Engineer: The target is the signal transduction response regulator propionate catabolism activator N-terminal domain-containing protein from Streptococcus sobrinus, possibly just one domain of it: MMPTVKVLGIAPYRELQQSMSEVSKQFPDIEIDTCLANLDSAKEIVKSVSPHQYDAILSRGGTADLIKDMINIPVIDVSISL

The starting antibody Fv, numbered sequentially along each chain, is: VH: EVQLQQSGPELVKPGASVKMSCKASGYTFTDYGLHWNKQSHGKSLEWIGYIIPAIDKTGYNHKFKGKATLTVDKSSSTAYMDVRTLTSEDSAVYYCGRNLFSDESYWGQGTTLTVSS VL: DVLMTQTPLSLPVSLGDQASISCRSSQTLQKSPGFTYLEWYLQKPGQSPKLLIYKVSNRASGVPDRFSGSGSGTDFTLKISRVEAEDLGVYYCFQDEYNPPTFGGGTKLEIK

Co-folded model of the target and the binder:
Amino acid sequence: MMPTVKVLGIAPYRELQQSMSEVSKQFPDIEIDTCLANLDSAKEIVKSVSPHQYDAILSRGGTADLIKDMINIPVIDVSISL
Amino acid sequence: EVQLQQSGPELVKPGASVKMSCKASGYTFTDYGLHWNKQSHGKSLEWIGYIIPAIDKTGYNHKFKGKATLTVDKSSSTAYMDVRTLTSEDSAVYYCGRNLFSDESYWGQGTTLTVSS
Amino acid sequence: DVLMTQTPLSLPVSLGDQASISCRSSQTLQKSPGFTYLEWYLQKPGQSPKLLIYKVSNRASGVPDRFSGSGSGTDFTLKISRVEAEDLGVYYCFQDEYNPPTFGGGTKLEIK
Repeated sequence: MMPTVKVLGIAPYRELQQSMSEVSKQFPDIEIDTCLANLDSAKEIVKSVSPHQYDAILSRGGTADLIKDMINIPVIDVSISL
Repeated sequence: EVQLQQSGPELVKPGASVKMSCKASGYTFTDYGLHWNKQSHGKSLEWIGYIIPAIDKTGYNHKFKGKATLTVDKSSSTAYMDVRTLTSEDSAVYYCGRNLFSDESYWGQGTTLTVSS
Repeated sequence: DVLMTQTPLSLPVSLGDQASISCRSSQTLQKSPGFTYLEWYLQKPGQSPKLLIYKVSNRASGVPDRFSGSGSGTDFTLKISRVEAEDLGVYYCFQDEYNPPTFGGGTKLEIK
């Protein structure tokens, strides 16, 4: 069995959060935990995340830019990928 | 002002369970994770686990899996820790805290648990 | 689990002295580029721990500049340039690079 990739999805709005949850169901080797947060609240959530909890963080646009330098985990801007 | 107010001291019998609380105020509860620590008398701290209300995520130190259970009630901004199958080794002060590895860190005042036959 | 070894266990000082506390990890805390997740806490008698230093060398809000942290790899140091009465208590280092996060055994700073 391949190792599970653990991902934190920080979605600024519910539609994106729902999309991330649906993607998680399609890929059994990827586990995505999601939350609804943007800008300042996203910063505070990232401060609560230890570097060993996730392999990557997904976010979008300005929120992704804001948090990318706060933690040793790669932040992927889904605006570019989706 | 950020505050984490923990429930009062507990004196319990071996074999029982206890549920202690940590009520948060002065900030948006779902914007932060909480962590719990144990300090036996005269000893260092042991990290128990974390809970992140925004994502309904918990994680545990392997030493406390099956022993401690972390939950939250978002509507009351309260975190809970249930400790089961108590023994004298569970006698300690238990702390809840907010934030690790940031310029701000807040800890509750601690809950003293005494397990006595 | 990563063992965090503090020395000395007890550090008697006079007020105004410089103090130096060492913390050594059983594994390097520099696994990846970026931040090293190493903190220092002070626990005064009857109180909960208070954050002093995060990410090796950054002072937490409200912490006086007489406190400084340094180090890399497996070796970390907390220095107090001029000890004051309110600095007395037990100092703990703490790592969150590896699961589970672990504390050092503590160093008691006390008056001679």

Analyst: All structures and binding changes here are computed predictions, not measurements.

Engineer: What do heavy Ile55→Val and light Phe35→His do in the first round?

Analyst: The design is predicted to bind better and becomes the reference. Light His35, in CDR-L1, gives up some packing on a target loop but hydrogen-bonds to its Asp69 backbone, which a phenyl ring cannot do. Heavy Val55, in CDR-H2, keeps target Cys35 and trades Leu8 for Asp33. Either mutation could be responsible.

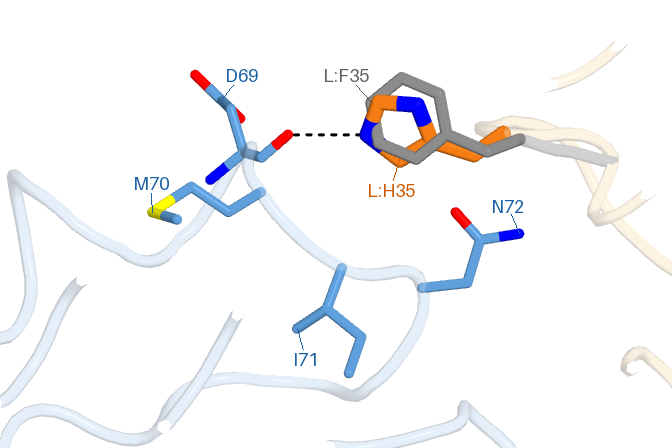
Light Phe35→His beside target Asp69 to Asn72, with the old side chain gray, the new orange and target residues blue. Here and below, any dashes link polar atoms that lie close in one sampled model; the description keeps to bonds found in a majority of the models.

Engineer: And heavy Asn99→Gln with light Tyr37→Leu?

Analyst: The modelled interface deteriorates sharply, leaving no reliable pose. Light Tyr37 lies against target Pro51 and hydrogen-bonds to the Asn72 backbone, so losing its hydroxyl may matter. Heavy Asn99 only grazes target Lys47.

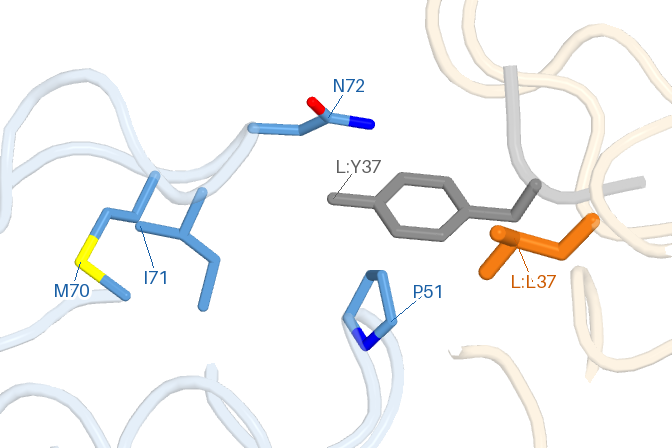
Light Tyr37→Leu near target Pro51 and Asn72.

Engineer: What about heavy Ala54→Val and Val55→Pro?

Analyst: Predicted binding is far worse, and the antibody cannot be placed with confidence. Proline may distort CDR-H2 where it meets target strand residues Asp33 and Cys35, though the new valine could also contribute.

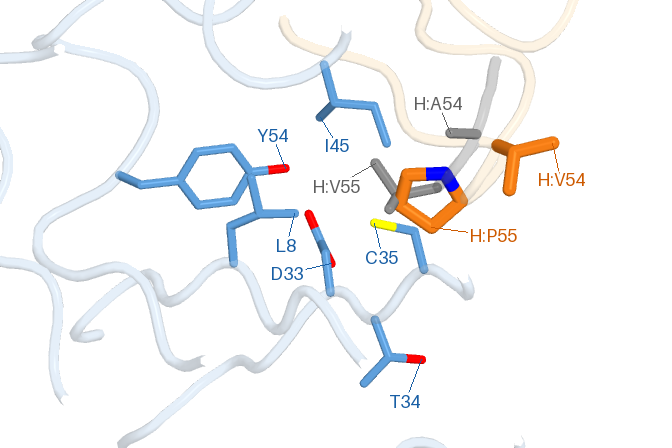
Heavy Ala54→Val and Val55→Pro near target Asp33, Cys35 and Ile45.

Engineer: How do heavy Asp31→Asn and Ala54→Ile fare?

Analyst: The modelled interface improves greatly, making this the reference. In CDR-H1, heavy Asn31 keeps the hydrogen bond to target Ser41 and adds one to Glu44, while a backbone bond to Ile45 gives way to packing. Removing a negative charge beside that glutamate plausibly helps. Heavy Ile54 packs against target Cys35 and Ile45, a hydrophobic patch that alanine hardly reaches.

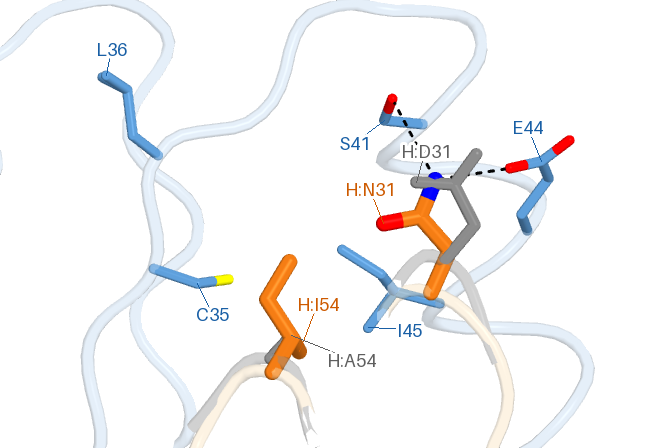
Heavy Asp31→Asn and Ala54→Ile with target Cys35, Ser41, Glu44 and Ile45.

Engineer: Next come heavy Val55→Leu and light Asn99→Ser.

Analyst: Predicted binding is about the same, so the reference stays. Heavy Leu55 keeps target Cys35 and reaches Leu8 instead of Asp33, while heavy Lys57 loses target Tyr54. Light Ser99 meets target Hisita52 as asparagine does.

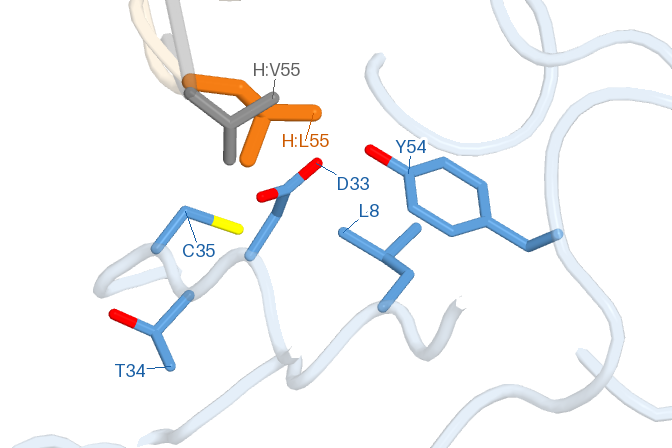
Heavy Val55→Leu near target Leu8, Asp33 and Cys35.

Engineer: What happens with heavy Lys57→Tyr and light Asp96→Ser?

Analyst: The design is predicted to bind far worse, with no dependable pose. Tyrosine cannot reproduce heavy Lys57's salt bridge to target Asp33, and serine may be too short for light Asp96's hydrogen bonds to target Ser50 and His52.

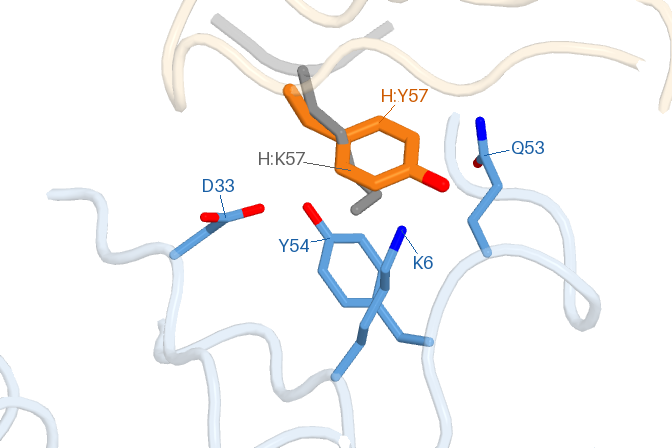
Heavy Lys57→Tyr near target Lys6, Asp33 and Tyr54.

Engineer: And light Ser32→Gly with Tyr37→Val?

Analyst: The modelled interface deteriorates. Light Val37 still touches target Pro51 and Asn72 but cannot bond to the Asn72 backbone, again suggesting that the hydroxyl matters. Two other hydrogen bonds, to target Glu44 and Asp69, also go. Light position 32 remains peripheral.

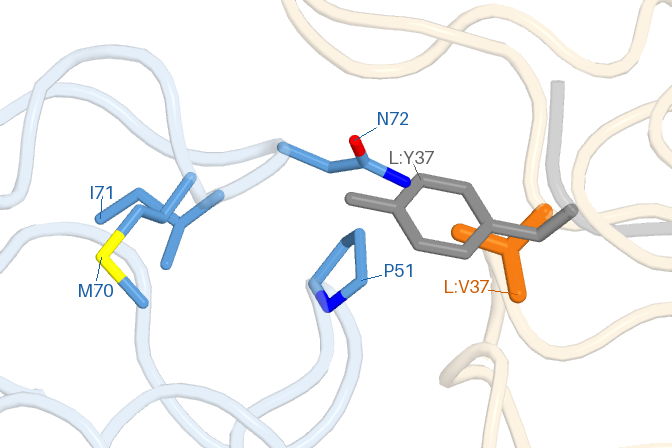
Light Tyr37→Val beside target Pro51 and Asn72.

Engineer: What of heavy Ile54→Gln and light Tyr98→Ser?

Analyst: Predicted binding is much worse. Heavy Gln54 gains a hydrogen bond to the target Leu36 backbone but leaves Ile45, and heavy Asn31 loses its bond to target Ser41. Light position 98 scarcely touches the target either way, so lost hydrophobic packing seems the likelier cause.

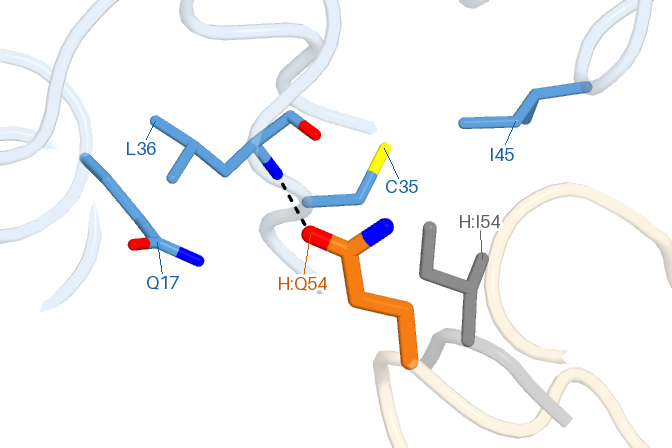
Heavy Ile54→Gln with target Cys35, Leu36 and Ile45.

Engineer: How about heavy Leu100→Ala and Ser105→Thr?

Analyst: The modelled interface improves, and this becomes the reference. Neither CDR-H3 position makes much contact, before or after. Nearby heavy Asn99, however, gains hydrogen bonds to target Ser48 and Ser50, although some contacts with target Glu44 and Asn72 go. The loop may settle differently, making the benefit indirect.

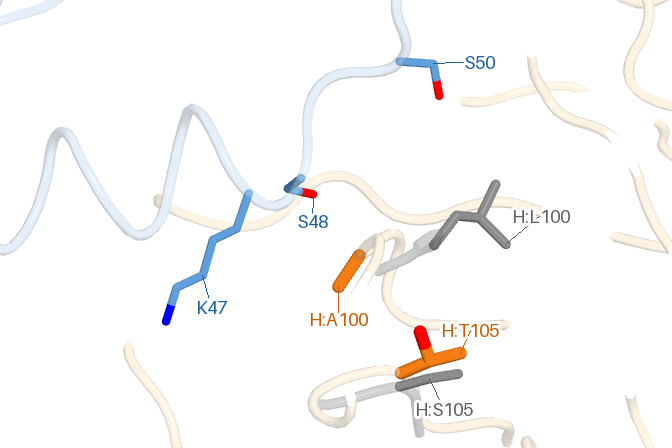
Heavy Leu100→Ala and Ser105→Thr with target Lys47, Ser48 and Ser50.

Engineer: Then heavy Val55→Thr with Phe101→Lys?

Analyst: This variant is predicted to bind far worse, and its placement is uncertain. Heavy Phe101 rests on target Val49 and Ser50, and heavy Val55 on target Asp33 and Cys35. Making both side chains more polar probably undermines that packing.

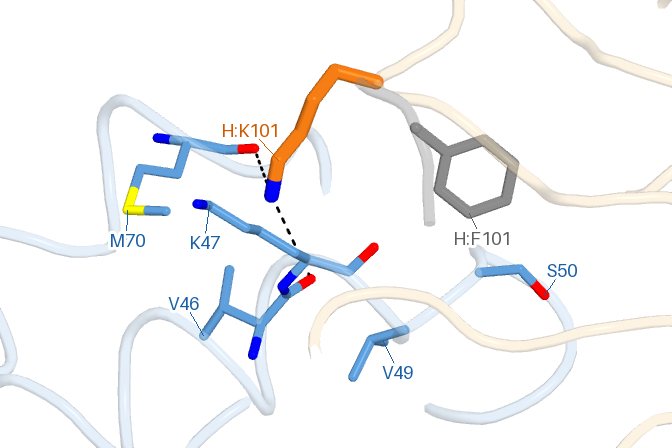
Heavy Phe101→Lys near target Lys47, Val49 and Ser50.

Engineer: And heavy Val55→Ile with Phe101→Tyr?

Analyst: The modelled interface deteriorates severely. Heavy Tyr101 keeps target Ser50 but loses Val49 and the backbone bond to Lys47, while heavy Asn99 loses its bonds to target Ser48. The added hydroxyl may displace CDR-H3, but heavy Ile55 also trades target Cys35 for Leu8, so the cause is not isolated.

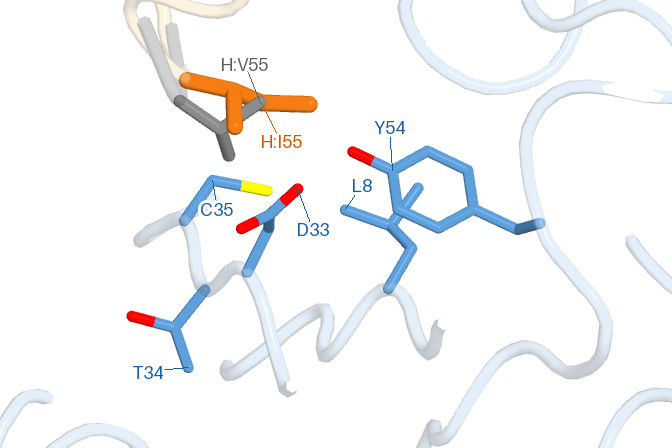
Heavy Val55→Ile near target Leu8, Asp33 and Cys35.

Engineer: What follows from heavy Asn99→Asp and light Tyr98→Asp?

Analyst: Predicted binding is worse. Heavy Asp99 retains only its backbone bond to target Ser48, probably because it lacks asparagine's side-chain donor. Light position 98 stays marginal, while light His35 loses target Asp69 and Ile71.

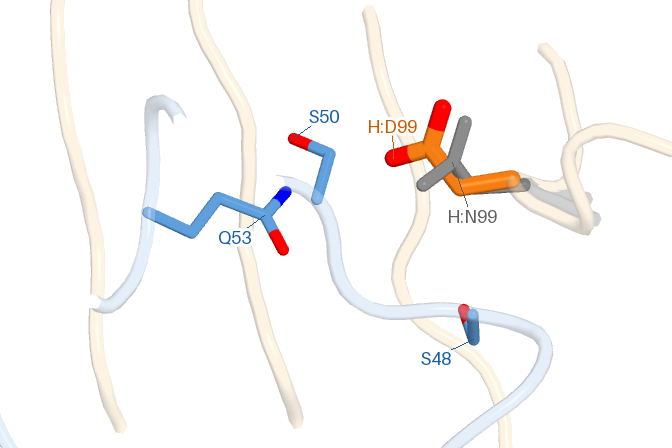
Heavy Asn99→Asp beside target Ser48 and Ser50.

Engineer: And heavy Asn99→Leu with light Tyr98→Ser?

Analyst: The design is predicted to bind worse. Nonpolar heavy Leu99 makes none of the hydrogen bonds to target Ser48 and Ser50, which again points to the amide's value. Light Ser98 loses an already faint contact with target His52.

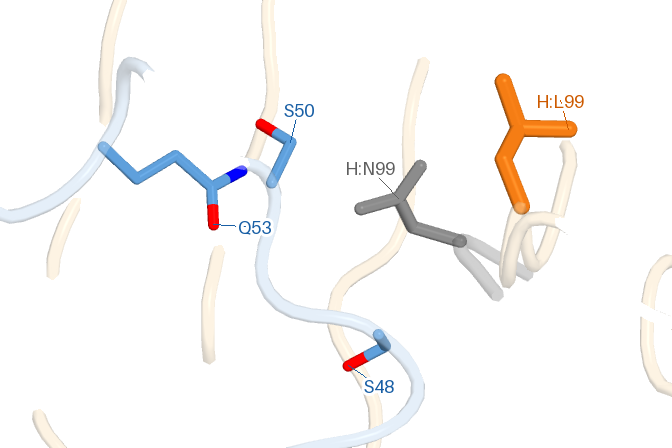
Heavy Asn99→Leu beside target Ser48 and Ser50.

Engineer: What do heavy Phe101→Arg and light Asp96→Gly do?

Analyst: The modelled interface deteriorates greatly, with no trustworthy pose. Arginine puts a charge where the ring meets target Val49, and glycine removes the CDR-L3 side chain bonded to target Ser50 and His52. Either might suffice.

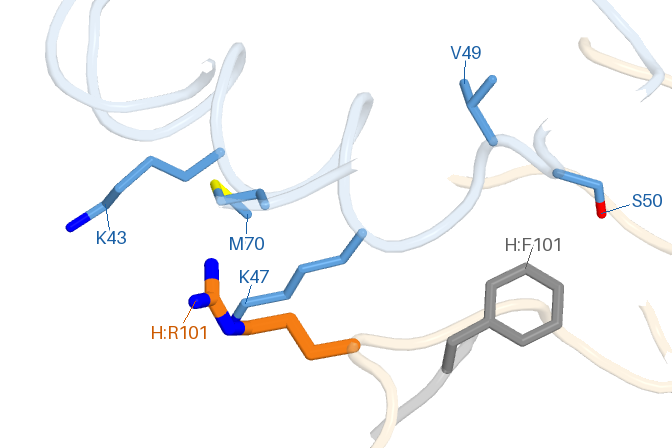
Heavy Phe101→Arg overlaid on the reference pose, near target Lys47, Val49 and Ser50.

Engineer: How about heavy Asn31→Ile and light Tyr98→His?

Analyst: Predicted binding is far worse. Heavy Ile31 lies against the target helix but cannot hydrogen-bond to its Ser41 and Glu44, and heavy Asn99 loses its bonds to target Ser48. These polar losses seem the likelier cause, since light His98 gives up only a glancing contact.

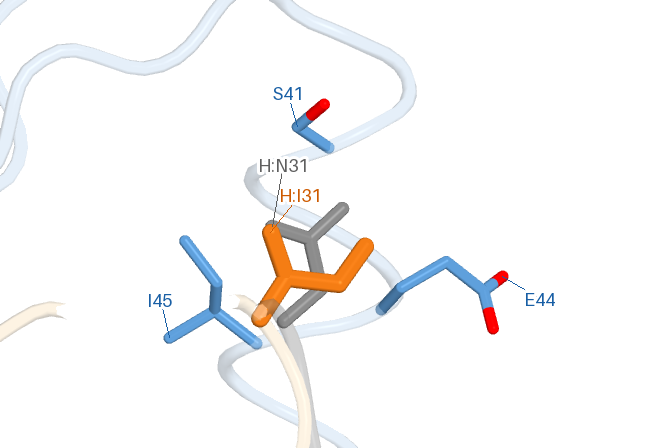
Heavy Asn31→Ile with target Ser41, Glu44 and Ile45.

Engineer: And light His35→Leu with Pro101→Thr?

Analyst: Predicted binding is essentially unchanged, and the reference stands. Light Leu35 loses the bond to target Asp69 but adds packing on Met70, perhaps compensating, and keeps its backbone bond to Asn72. Light Thr101 loosens from target His52 and some CDR-H3 contacts go, while light Glu97 gains target Pro51.

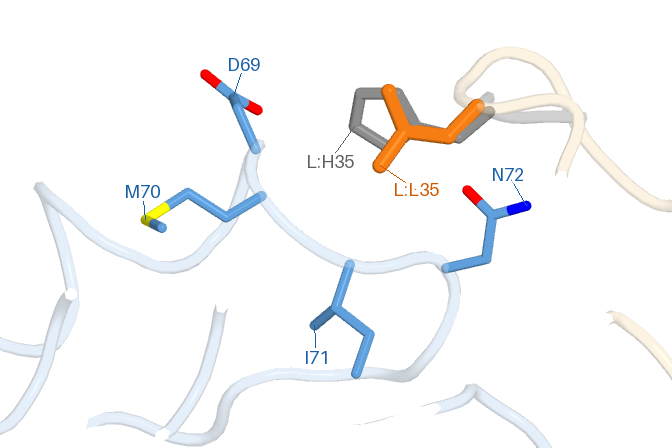
Light His35→Leu beside target Asp69 to Asn72.

Engineer: Which design comes out best overall?

Analyst: The ninth round's, which is predicted to bind far better than the start and has a confidently modelled interface. It carries heavy Asp31→Asn, Ala54→Ile, Ile55→Val, Leu100→Ala and Ser105→Thr, plus light Phe35→His.

Its sequence is: VH: EVQLQQSGPELVKPGASVKMSCKASGYTFTNYGLHWNKQSHGKSLEWIGYIIPIVDKTGYNHKFKGKATLTVDKSSSTAYMDVRTLTSEDSAVYYCGRNAFSDETYWGQGTTLTVSS VL: DVLMTQTPLSLPVSLGDQASISCRSSQTLQKSPGHTYLEWYLQKPGQSPKLLIYKVSNRASGVPDRFSGSGSGTDFTLKISRVEAEDLGVYYCFQDEYNPPTFGGGTKLEIK

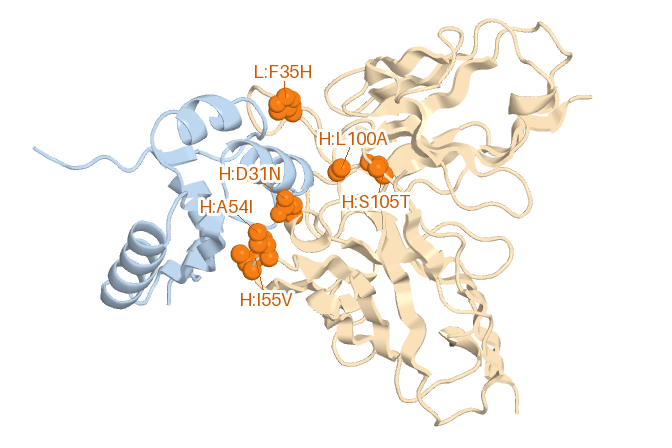
The final complex, with the target pale blue, the binder pale orange and side chains that differ from the start as orange spheres.

Engineer: What does this target want from a binder?

Analyst: Because the mutations come in pairs, single preferences are inferences. The predictions favor neutral amides at heavy 31, facing target Ser41 and Glu44, and heavy 99, facing target Ser48 and Ser50, specifically asparagine. They favor hydrophobic packing from heavy Ile54 and Val55 around target Cys35, with leucine tolerated at 55, and from heavy Phe101 on target Val49. Heavy Ala100 with Thr105 appears to help indirectly.

They also favor keeping heavy Lys57 for target Asp33, light Asp96 for target Ser50 and His52, and light Tyr37 for target Asn72, while light 35 accepts histidine or leucine. They disfavor stripping out the hydrogen-bonding groups at heavy 31 and 99 or light 37 and 96, placing proline at heavy 55, and adding polarity at heavy 54, 55 or 101.